User: The target is large ribosomal subunit protein eL14 from Gastropoda.

Target sequence: MGKLDTYKLYDRVVEVGRVVFIAFGPDRGKVAVIVDIIDQNRALIDGPATGVTRKEIGFKAIHLTKFKVNIQKNIGTPALKKLWVREKMDEKWSETAWAKKLLSRQRREKMTDFDRFKVLKAKQARTRLINEEYSKLKSAAASSKSKKTKKSTKAKK

Starting binder: SEAARRRAKMMARINLRMGQKGARMEIEETREDGSYSEREKRRIIRAYRMIYAELERMLQGLN

The two are predicted to dock like this:
Amino acid sequence: MGKLDTYKLYDRVVEVGRVVFIAFGPDRGKVAVIVDIIDQNRALIDGPATGVTRKEIGFKAIHLTKFKVNIQKNIGTPALKKLWVREKMDEKWSETAWAKKLLSRQRREKMTDFDRFKVLKAKQARTRLINEEYSKLKSAAASSKSKKTKKSTKAKK
Amino acid sequence: SEAARRRAKMMARINLRMGQKGARMEIEETREDGSYSEREKRRIIRAYRMIYAELERMLQGLN
Repeated sequence: MGKLDTYKLYDRVVEVGRVVFIAFGPDRGKVAVIVDIIDQNRALIDGPATGVTRKEIGFKAIHLTKFKVNIQKNIGTPALKKLWVREKMDEKWSETAWAKKLLSRQRREKMTDFDRFKVLKAKQARTRLINEEYSKLKSAAASSKSKKTKKSTKAKK
Repeated sequence: SEAARRRAKMMARINLRMGQKGARMEIEETREDGSYSEREKRRIIRAYRMIYAELERMLQGLN
């Protein structure tokens, strides 16, 4: 598709069940699943099939992947492991890590006039995704949101 | 109610900040990519800076 350079900017959101790659820390290089979101800076992760014990981790230390496991918040570790194996997530992750490196090389080699198009397309998709998230938040708690309405009108530009 | 409202606002902030992180990473990767001409780098970086700025406006609108 025409969003290879920036597709992870809008296809991937922080949510329960999102598979993440750990970029820094003792579990560097491993993947885990977001089990809960603790605060603005941290999530609770668990990767029983990948050797990551259930722990808190900062969003700065992780990268979002395109994979998601359908789980309930605070799922038990044994149940999460079963779902991970059923989904064949180890195999999917292996392909993604390799494909990610291959995609980066193809981007360099193809050196494309499409880069402006891809970025513009990602911008449009990201704005749509963020607006959809906002709409869900507004309808869930619609009784007292006057200040957001003013700011969202200004941001439409 | 109050807790749910606070959590929903928190989620919006998290996702907007993760998008800004992504845009910043793309800018840095573009700067180091020897396969682009300097003119191409400037165009791509400008587009990501526009995305970053739009996300910043949305973050400020949450307050």

All structures and binding effects here come from computation rather than experiment. The first step mutates the binder's Glu26 to Trp. What happens?

Reply: It is predicted to be neutral, so the starting design remains the incumbent, the best so far. The binder shifts, but neither side chain at this first-helix position makes lasting contact with the target.

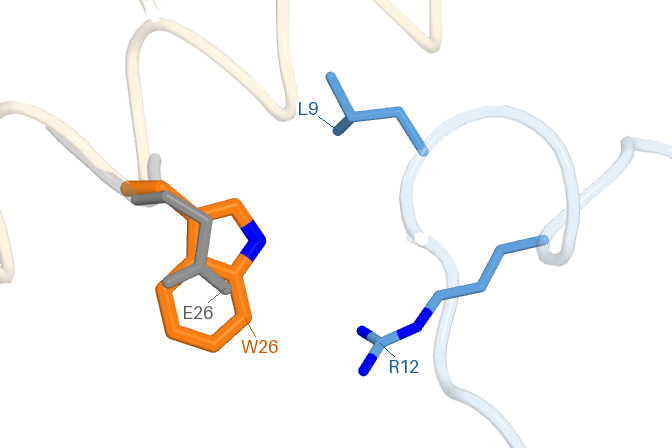
Glu26 to Trp near target Leu9 and Arg12, with the old side chain gray, the new one orange and target residues blue. In every panel, a dashed line is a polar contact in that particular model; some don't hold up in repeat predictions, and the text doesn't count them.

User: What about Met11 to Asn?

Reply: That is expected to hurt, and is dropped. Met11, in the first helix, rests against target Ile37, and with Asn the binder cannot be placed reliably. A short polar amide is probably a poor partner for that hydrophobic side chain.

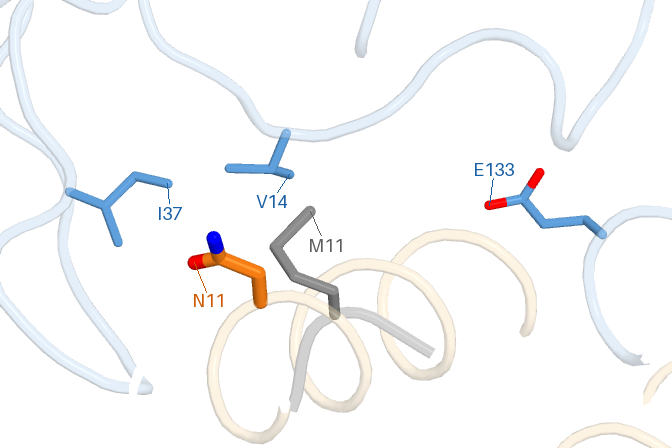
Met11 to Asn, with target Val14, Ile37 and Glu133.

User: Ala8 to Val together with Gly22 to Ala?

Reply: The pair is predicted to be beneficial and gives a new incumbent. Val8 grazes target Ala140, where Ala8 had no stable contact, while Ala22 brushes target Leu9 as Gly did. The binder shifts: its Met11 reaches target Val14, its Ser35 forms a backbone hydrogen bond with target Arg108, and its Tyr36 hydrogen-bonds to target Arg107. Replacing glycine may steady the first helix, but neither mutation can be credited alone.

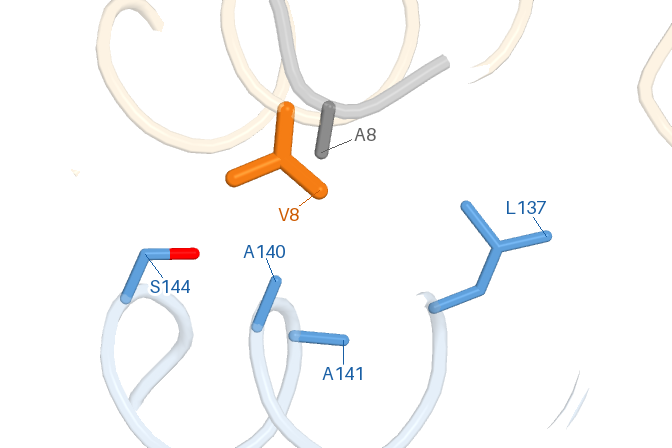
Ala8 to Val, with target Leu137, Ala140 and Ala141.

User: Next, Arg7 to Leu with Leu55 to His.

Reply: Predicted affinity is much lower, so both are discarded. Arg7 only skims target Asp36 and Ile37, and Leu55, in the second helix, has no regular partner. The variant's placement is uncertain, and these sparse contacts do not explain so large a loss.

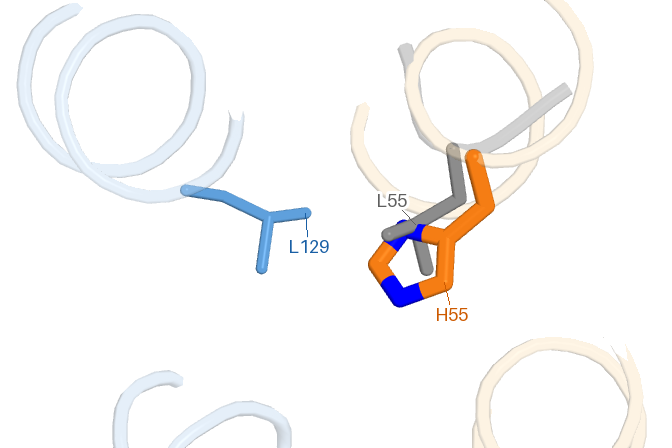
Leu55 to His, with target Leu129.

User: How does Asn15 to Ile fare?

Reply: It is predicted to be strongly deleterious and is rejected. Asn15 lies against target Val13 and Val14 and hydrogen-bonds to the Val14 backbone. With Ile, no dependable binding arrangement emerges. Although the neighbors are hydrophobic, the backbone probably needs a polar partner, which Ile cannot supply.

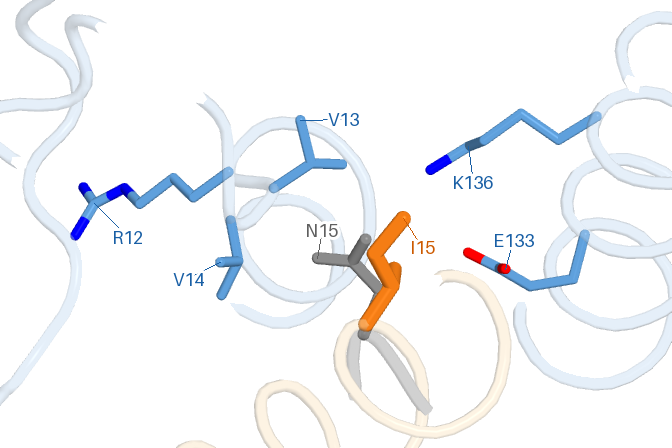
Asn15 to Ile, with target Arg12, Val13 and Val14.

User: And Tyr48 to Lys plus Glu54 to Phe?

Reply: Together they are expected to hurt, and the incumbent stays. In the second helix, Tyr48 covers target Thr6 and Leu9, while Glu54 forms a salt bridge with target Arg126. The variant has no trustworthy placement. Losing the ring, the charge pair or both could be responsible.

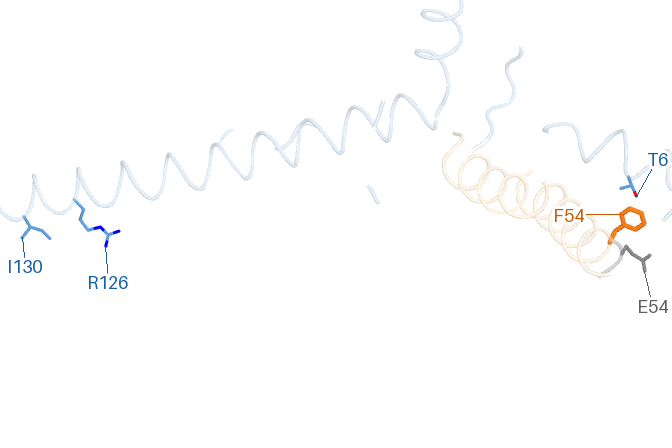
Glu54 to Phe, with target Thr6, Arg126 and Ile130.

User: What does Met25 to Arg do?

Reply: It is predicted to be neutral and is not kept. Arg leans on target His63 as Met did. The binder shifts, and its Asp33, Ser35 and Tyr36 lose hydrogen bonds to target Ser104, Arg108 and Arg107, respectively, at no apparent net cost.

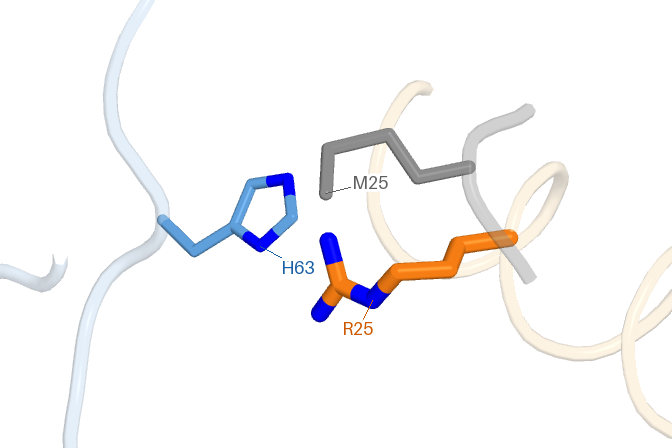
Met25 to Arg, with target His63.

User: Tyr48 to Asn?

Reply: Predicted affinity is lower, so Tyr stays. Without its ring against target Thr6 and Leu9, the binder's position becomes uncertain. This single mutation suggests that the patch needs a broad, largely nonpolar surface, which fits the earlier Lys variant too.

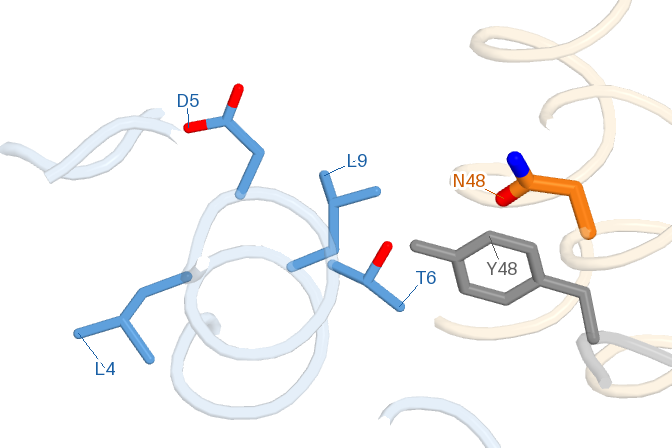
Tyr48 to Asn, with target Leu4, Thr6 and Leu9.

User: Now Asn15 to Trp with Met58 to Trp.

Reply: This is predicted to be very harmful and is set aside. Met58 has only a glancing contact with target Leu129, whereas Asn15 provides the hydrogen bond to the target's Val14 backbone. No reliable complex is modelled. A bulky ring may not fit at position 15, though the second Trp could contribute.

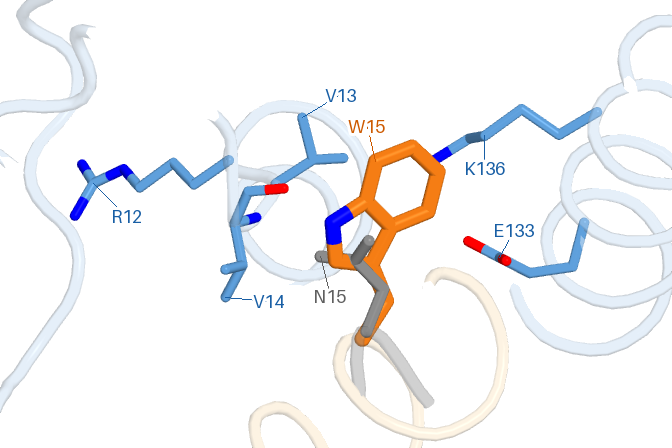
Asn15 to Trp, with target Arg12, Val13 and Val14.

User: What about Asn15 to Ser with Leu16 to His?

Reply: The pair is expected to hurt and is not adopted. Leu16 has no consistent target contact, and the variant's placement is again doubtful. Ser is polar but may be too short to replace Asn against target Val14. An effect of His16 cannot be excluded.

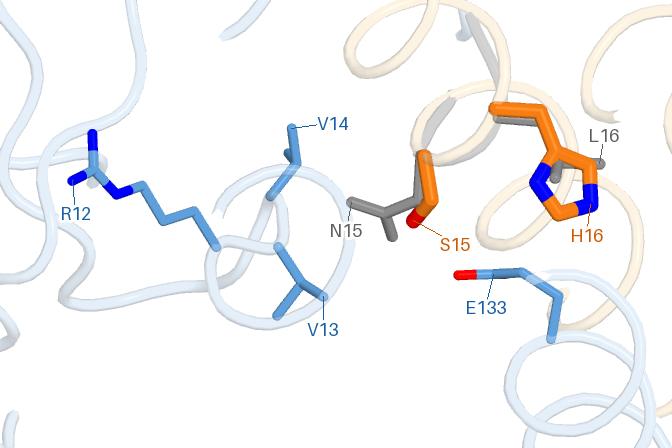
Asn15 to Ser and Leu16 to His, with target Arg12, Val13 and Val14.

User: Gly19 to Arg and Lys21 to Arg?

Reply: They are predicted to be helpful, and this design becomes the incumbent. Gly19 hardly reached target Leu9, but Arg19 lies against it and hydrogen-bonds to its backbone. Lys21 bonded to the backbone of target Phe59, Lys60 and Ile62, whereas Arg21 simply rests against Lys60. Arginine's long stem and polar tip plausibly suit the Leu9 site, but the binder also sits differently, so the gain belongs to the pair.

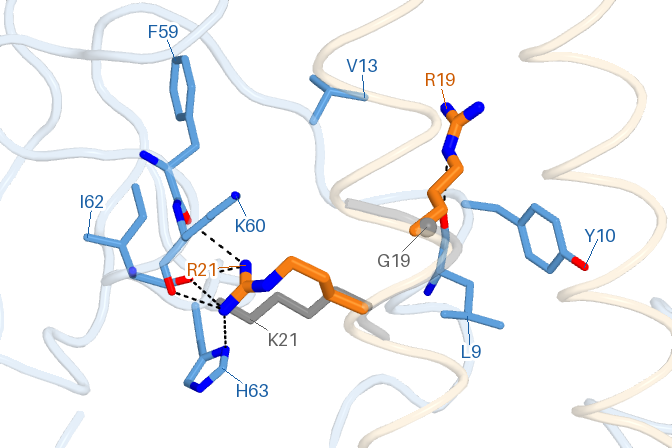
Gly19 to Arg and Lys21 to Arg, with target Leu9, Phe59, Lys60 and Ile62.

User: Then Glu29 to Leu with Glu32 to Val.

Reply: Predicted affinity falls, so both glutamates stay. Glu29 forms salt bridges with target Lys101 and Arg105, and Glu32 with target Arg108. Neither replacement holds a contact, and as the binder shifts, its Glu26 loses a salt bridge to target Lys8. This basic stretch of the target appears to favor acidic partners.

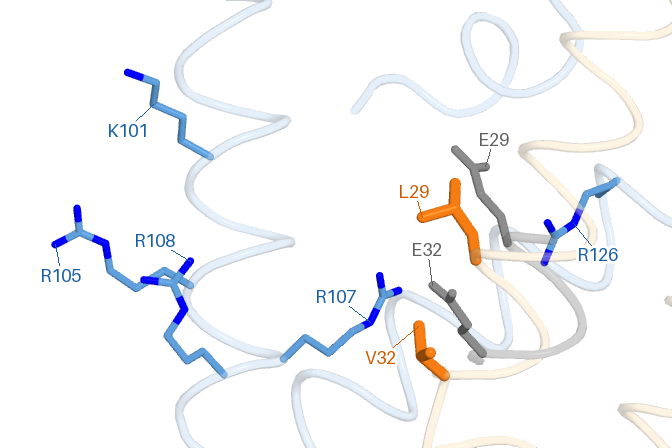
Glu29 to Leu and Glu32 to Val, with target Lys101, Arg105 and Arg108.

User: What happens with Ile14 to Thr?

Reply: It is expected to hurt badly and is rejected. Ile14 nestles among target Val14, Gln40 and Phe59, and with Thr the binder finds no convincing position. Thr keeps the branched shape but is smaller and more polar, so it probably underfills this mostly hydrophobic site.

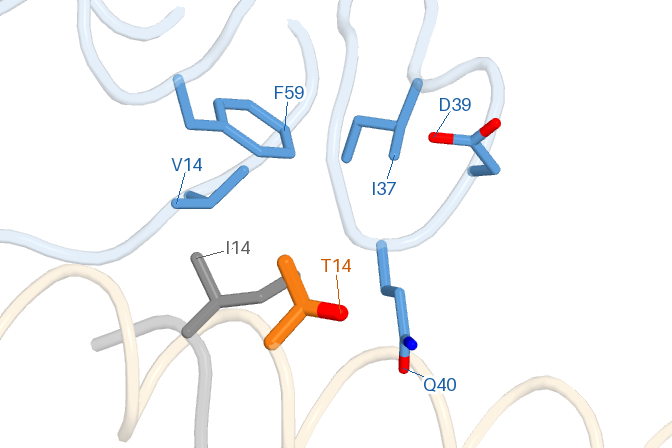
Ile14 to Thr, with target Val14, Gln40 and Phe59.

User: Arg43 to His?

Reply: That is predicted to be harmless but no improvement, so the incumbent stands. Arg43, in the second helix, just grazes target Asn131, and His has no steady partner. A shift also breaks the salt bridge from binder Glu32 to target Arg108, suggesting that this bridge alone is dispensable.

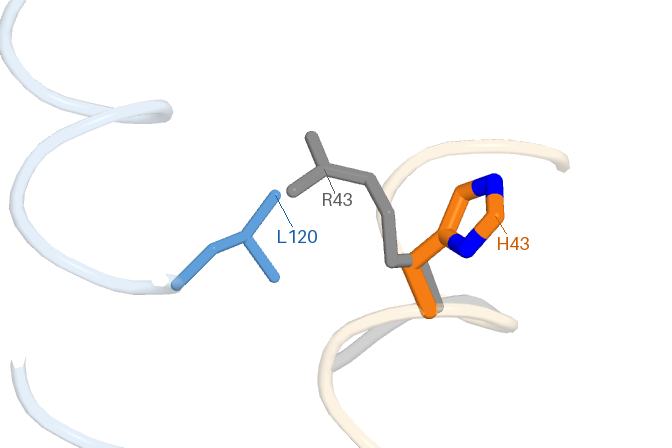
Arg43 to His, with target Leu120.

User: And Glu54 to Gln?

Reply: Predicted affinity is about the same, and Glu stays. In this incumbent, Glu54 no longer has a stable target contact, and Gln gains none, so the charge seems to matter little. The binder shifts and again loses its Glu32 bridge to target Arg108.

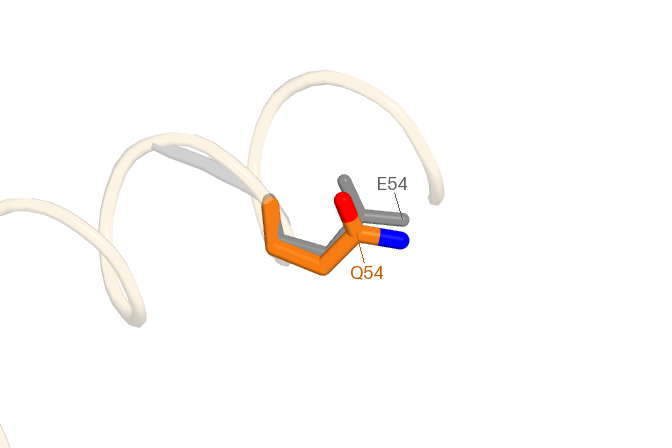
Glu54 to Gln, with no target residue close enough to be drawn.

User: What does Met25 to Arg do in the current incumbent?

Reply: Here it is predicted to be beneficial and is carried forward. Met25 touches target His63 and Trp98. With a shift of the binder, Arg keeps the His63 contact and adds a hydrogen bond to it. That bond was absent when this mutation was neutral, so the arrangement that came with Arg19 and Arg21 may be what permits it.

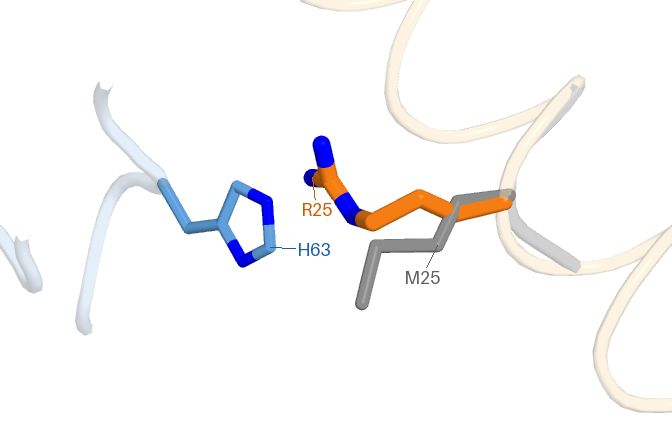
Met25 to Arg, with target His63.

User: Ala22 to Pro with Arg25 to Tyr?

Reply: The pair is predicted to be severely deleterious and is dropped. Ala22 now sits against target Leu9, Arg25 bonds to target His63, and the variant cannot be placed with confidence. Proline probably distorts the first helix, and Tyr may not reproduce the arginine's bond, but their effects cannot be separated.

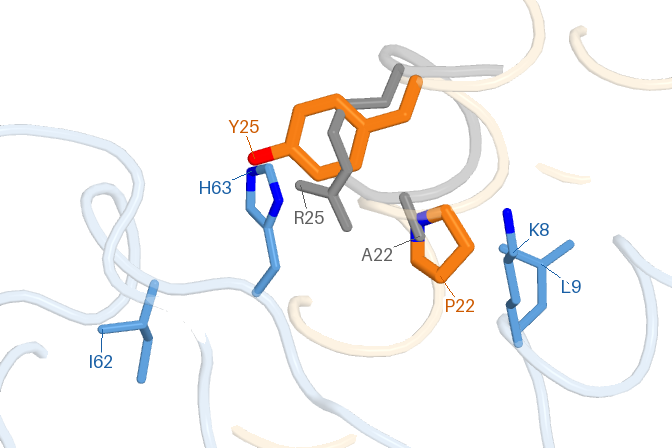
Ala22 to Pro and Arg25 to Tyr, with target Lys8, Leu9 and His63.

User: How about Leu55 to Ala?

Reply: It is expected to help and yields a new incumbent. Neither residue maintains a target contact, but the binder shifts so that its Ile51 meets target Thr6 and Tyr10, and its Glu54 hydrogen-bonds to Tyr10. The effect looks indirect: a smaller side chain may let the second helix settle against the target.

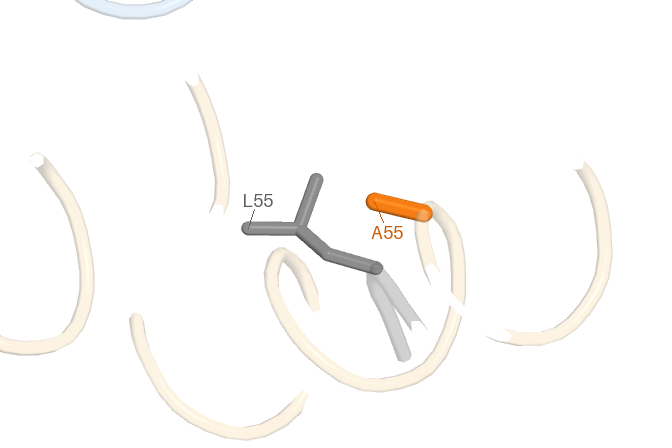
Leu55 to Ala, with no target residue close enough to be drawn.

User: And Arg21 to Ser?

Reply: This is predicted to be harmful, so Arg stays. Arg21 rests against target Lys60, while Ser loses that contact and the binder shifts. Length seems to matter, since both Lys and Arg reach this part of the target.

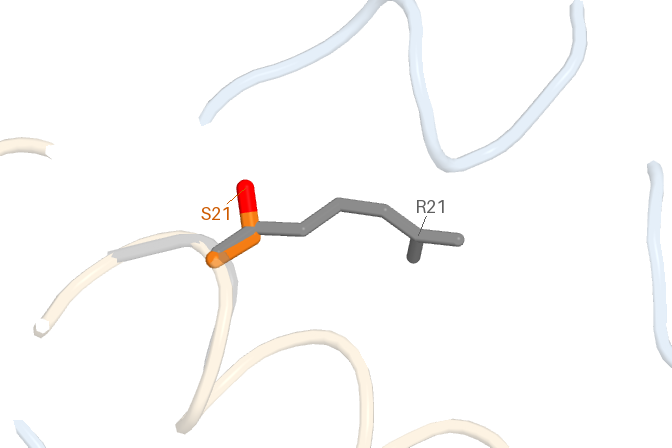
Arg21 to Ser, with no target residue close enough to be drawn.

User: Which design is best overall, and what does this target want?

Reply: The best carries Ala8 to Val, Gly19 to Arg, Lys21 to Arg, Gly22 to Ala, Met25 to Arg and Leu55 to Ala. Its predicted affinity is far higher than the starting binder's, and its interface is modelled with confidence.

Final binder: SEAARRRVKMMARINLRMRQRAARREIEETREDGSYSEREKRRIIRAYRMIYAEAERMLQGLN

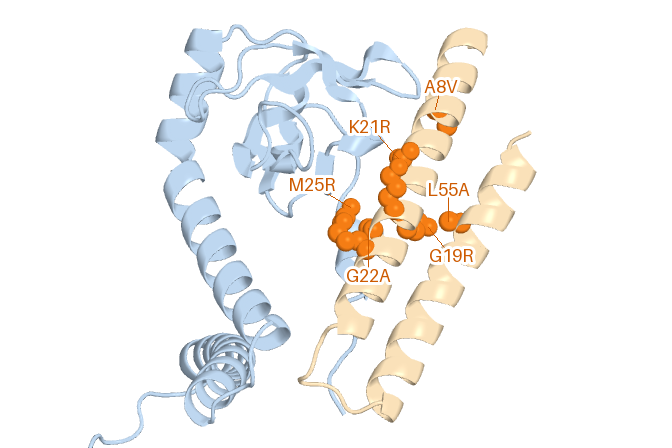
The final complex, with the target pale blue, the binder pale orange and side chains that differ from the start as orange spheres.

The predictions favor a hydrophobic face on the binder's first helix, with Met11, Ile14 and Met18 covering target Val14, Ile37, Phe59 and Leu64, and Asn15 bonding to the target's Val14 backbone. Further along, they favor long arginines at binder positions 19, 21 and 25, meeting target Leu9, Lys60 and His63, respectively, and a small Ala22 against Leu9.

On the second helix, they favor aromatic Tyr48 and hydrophobic Ile51 over target Thr6 and Leu9, with a small residue at 55. Acidic side chains suit the target's basic residues, as in the salt bridges from binder Glu26 to Lys8 and from binder Asp33 to Arg107.

They argue against short polar residues at binder positions 11, 14, 21 and 48, replacing Asn15, making both Glu29 and Glu32 hydrophobic, and probably proline within the first helix.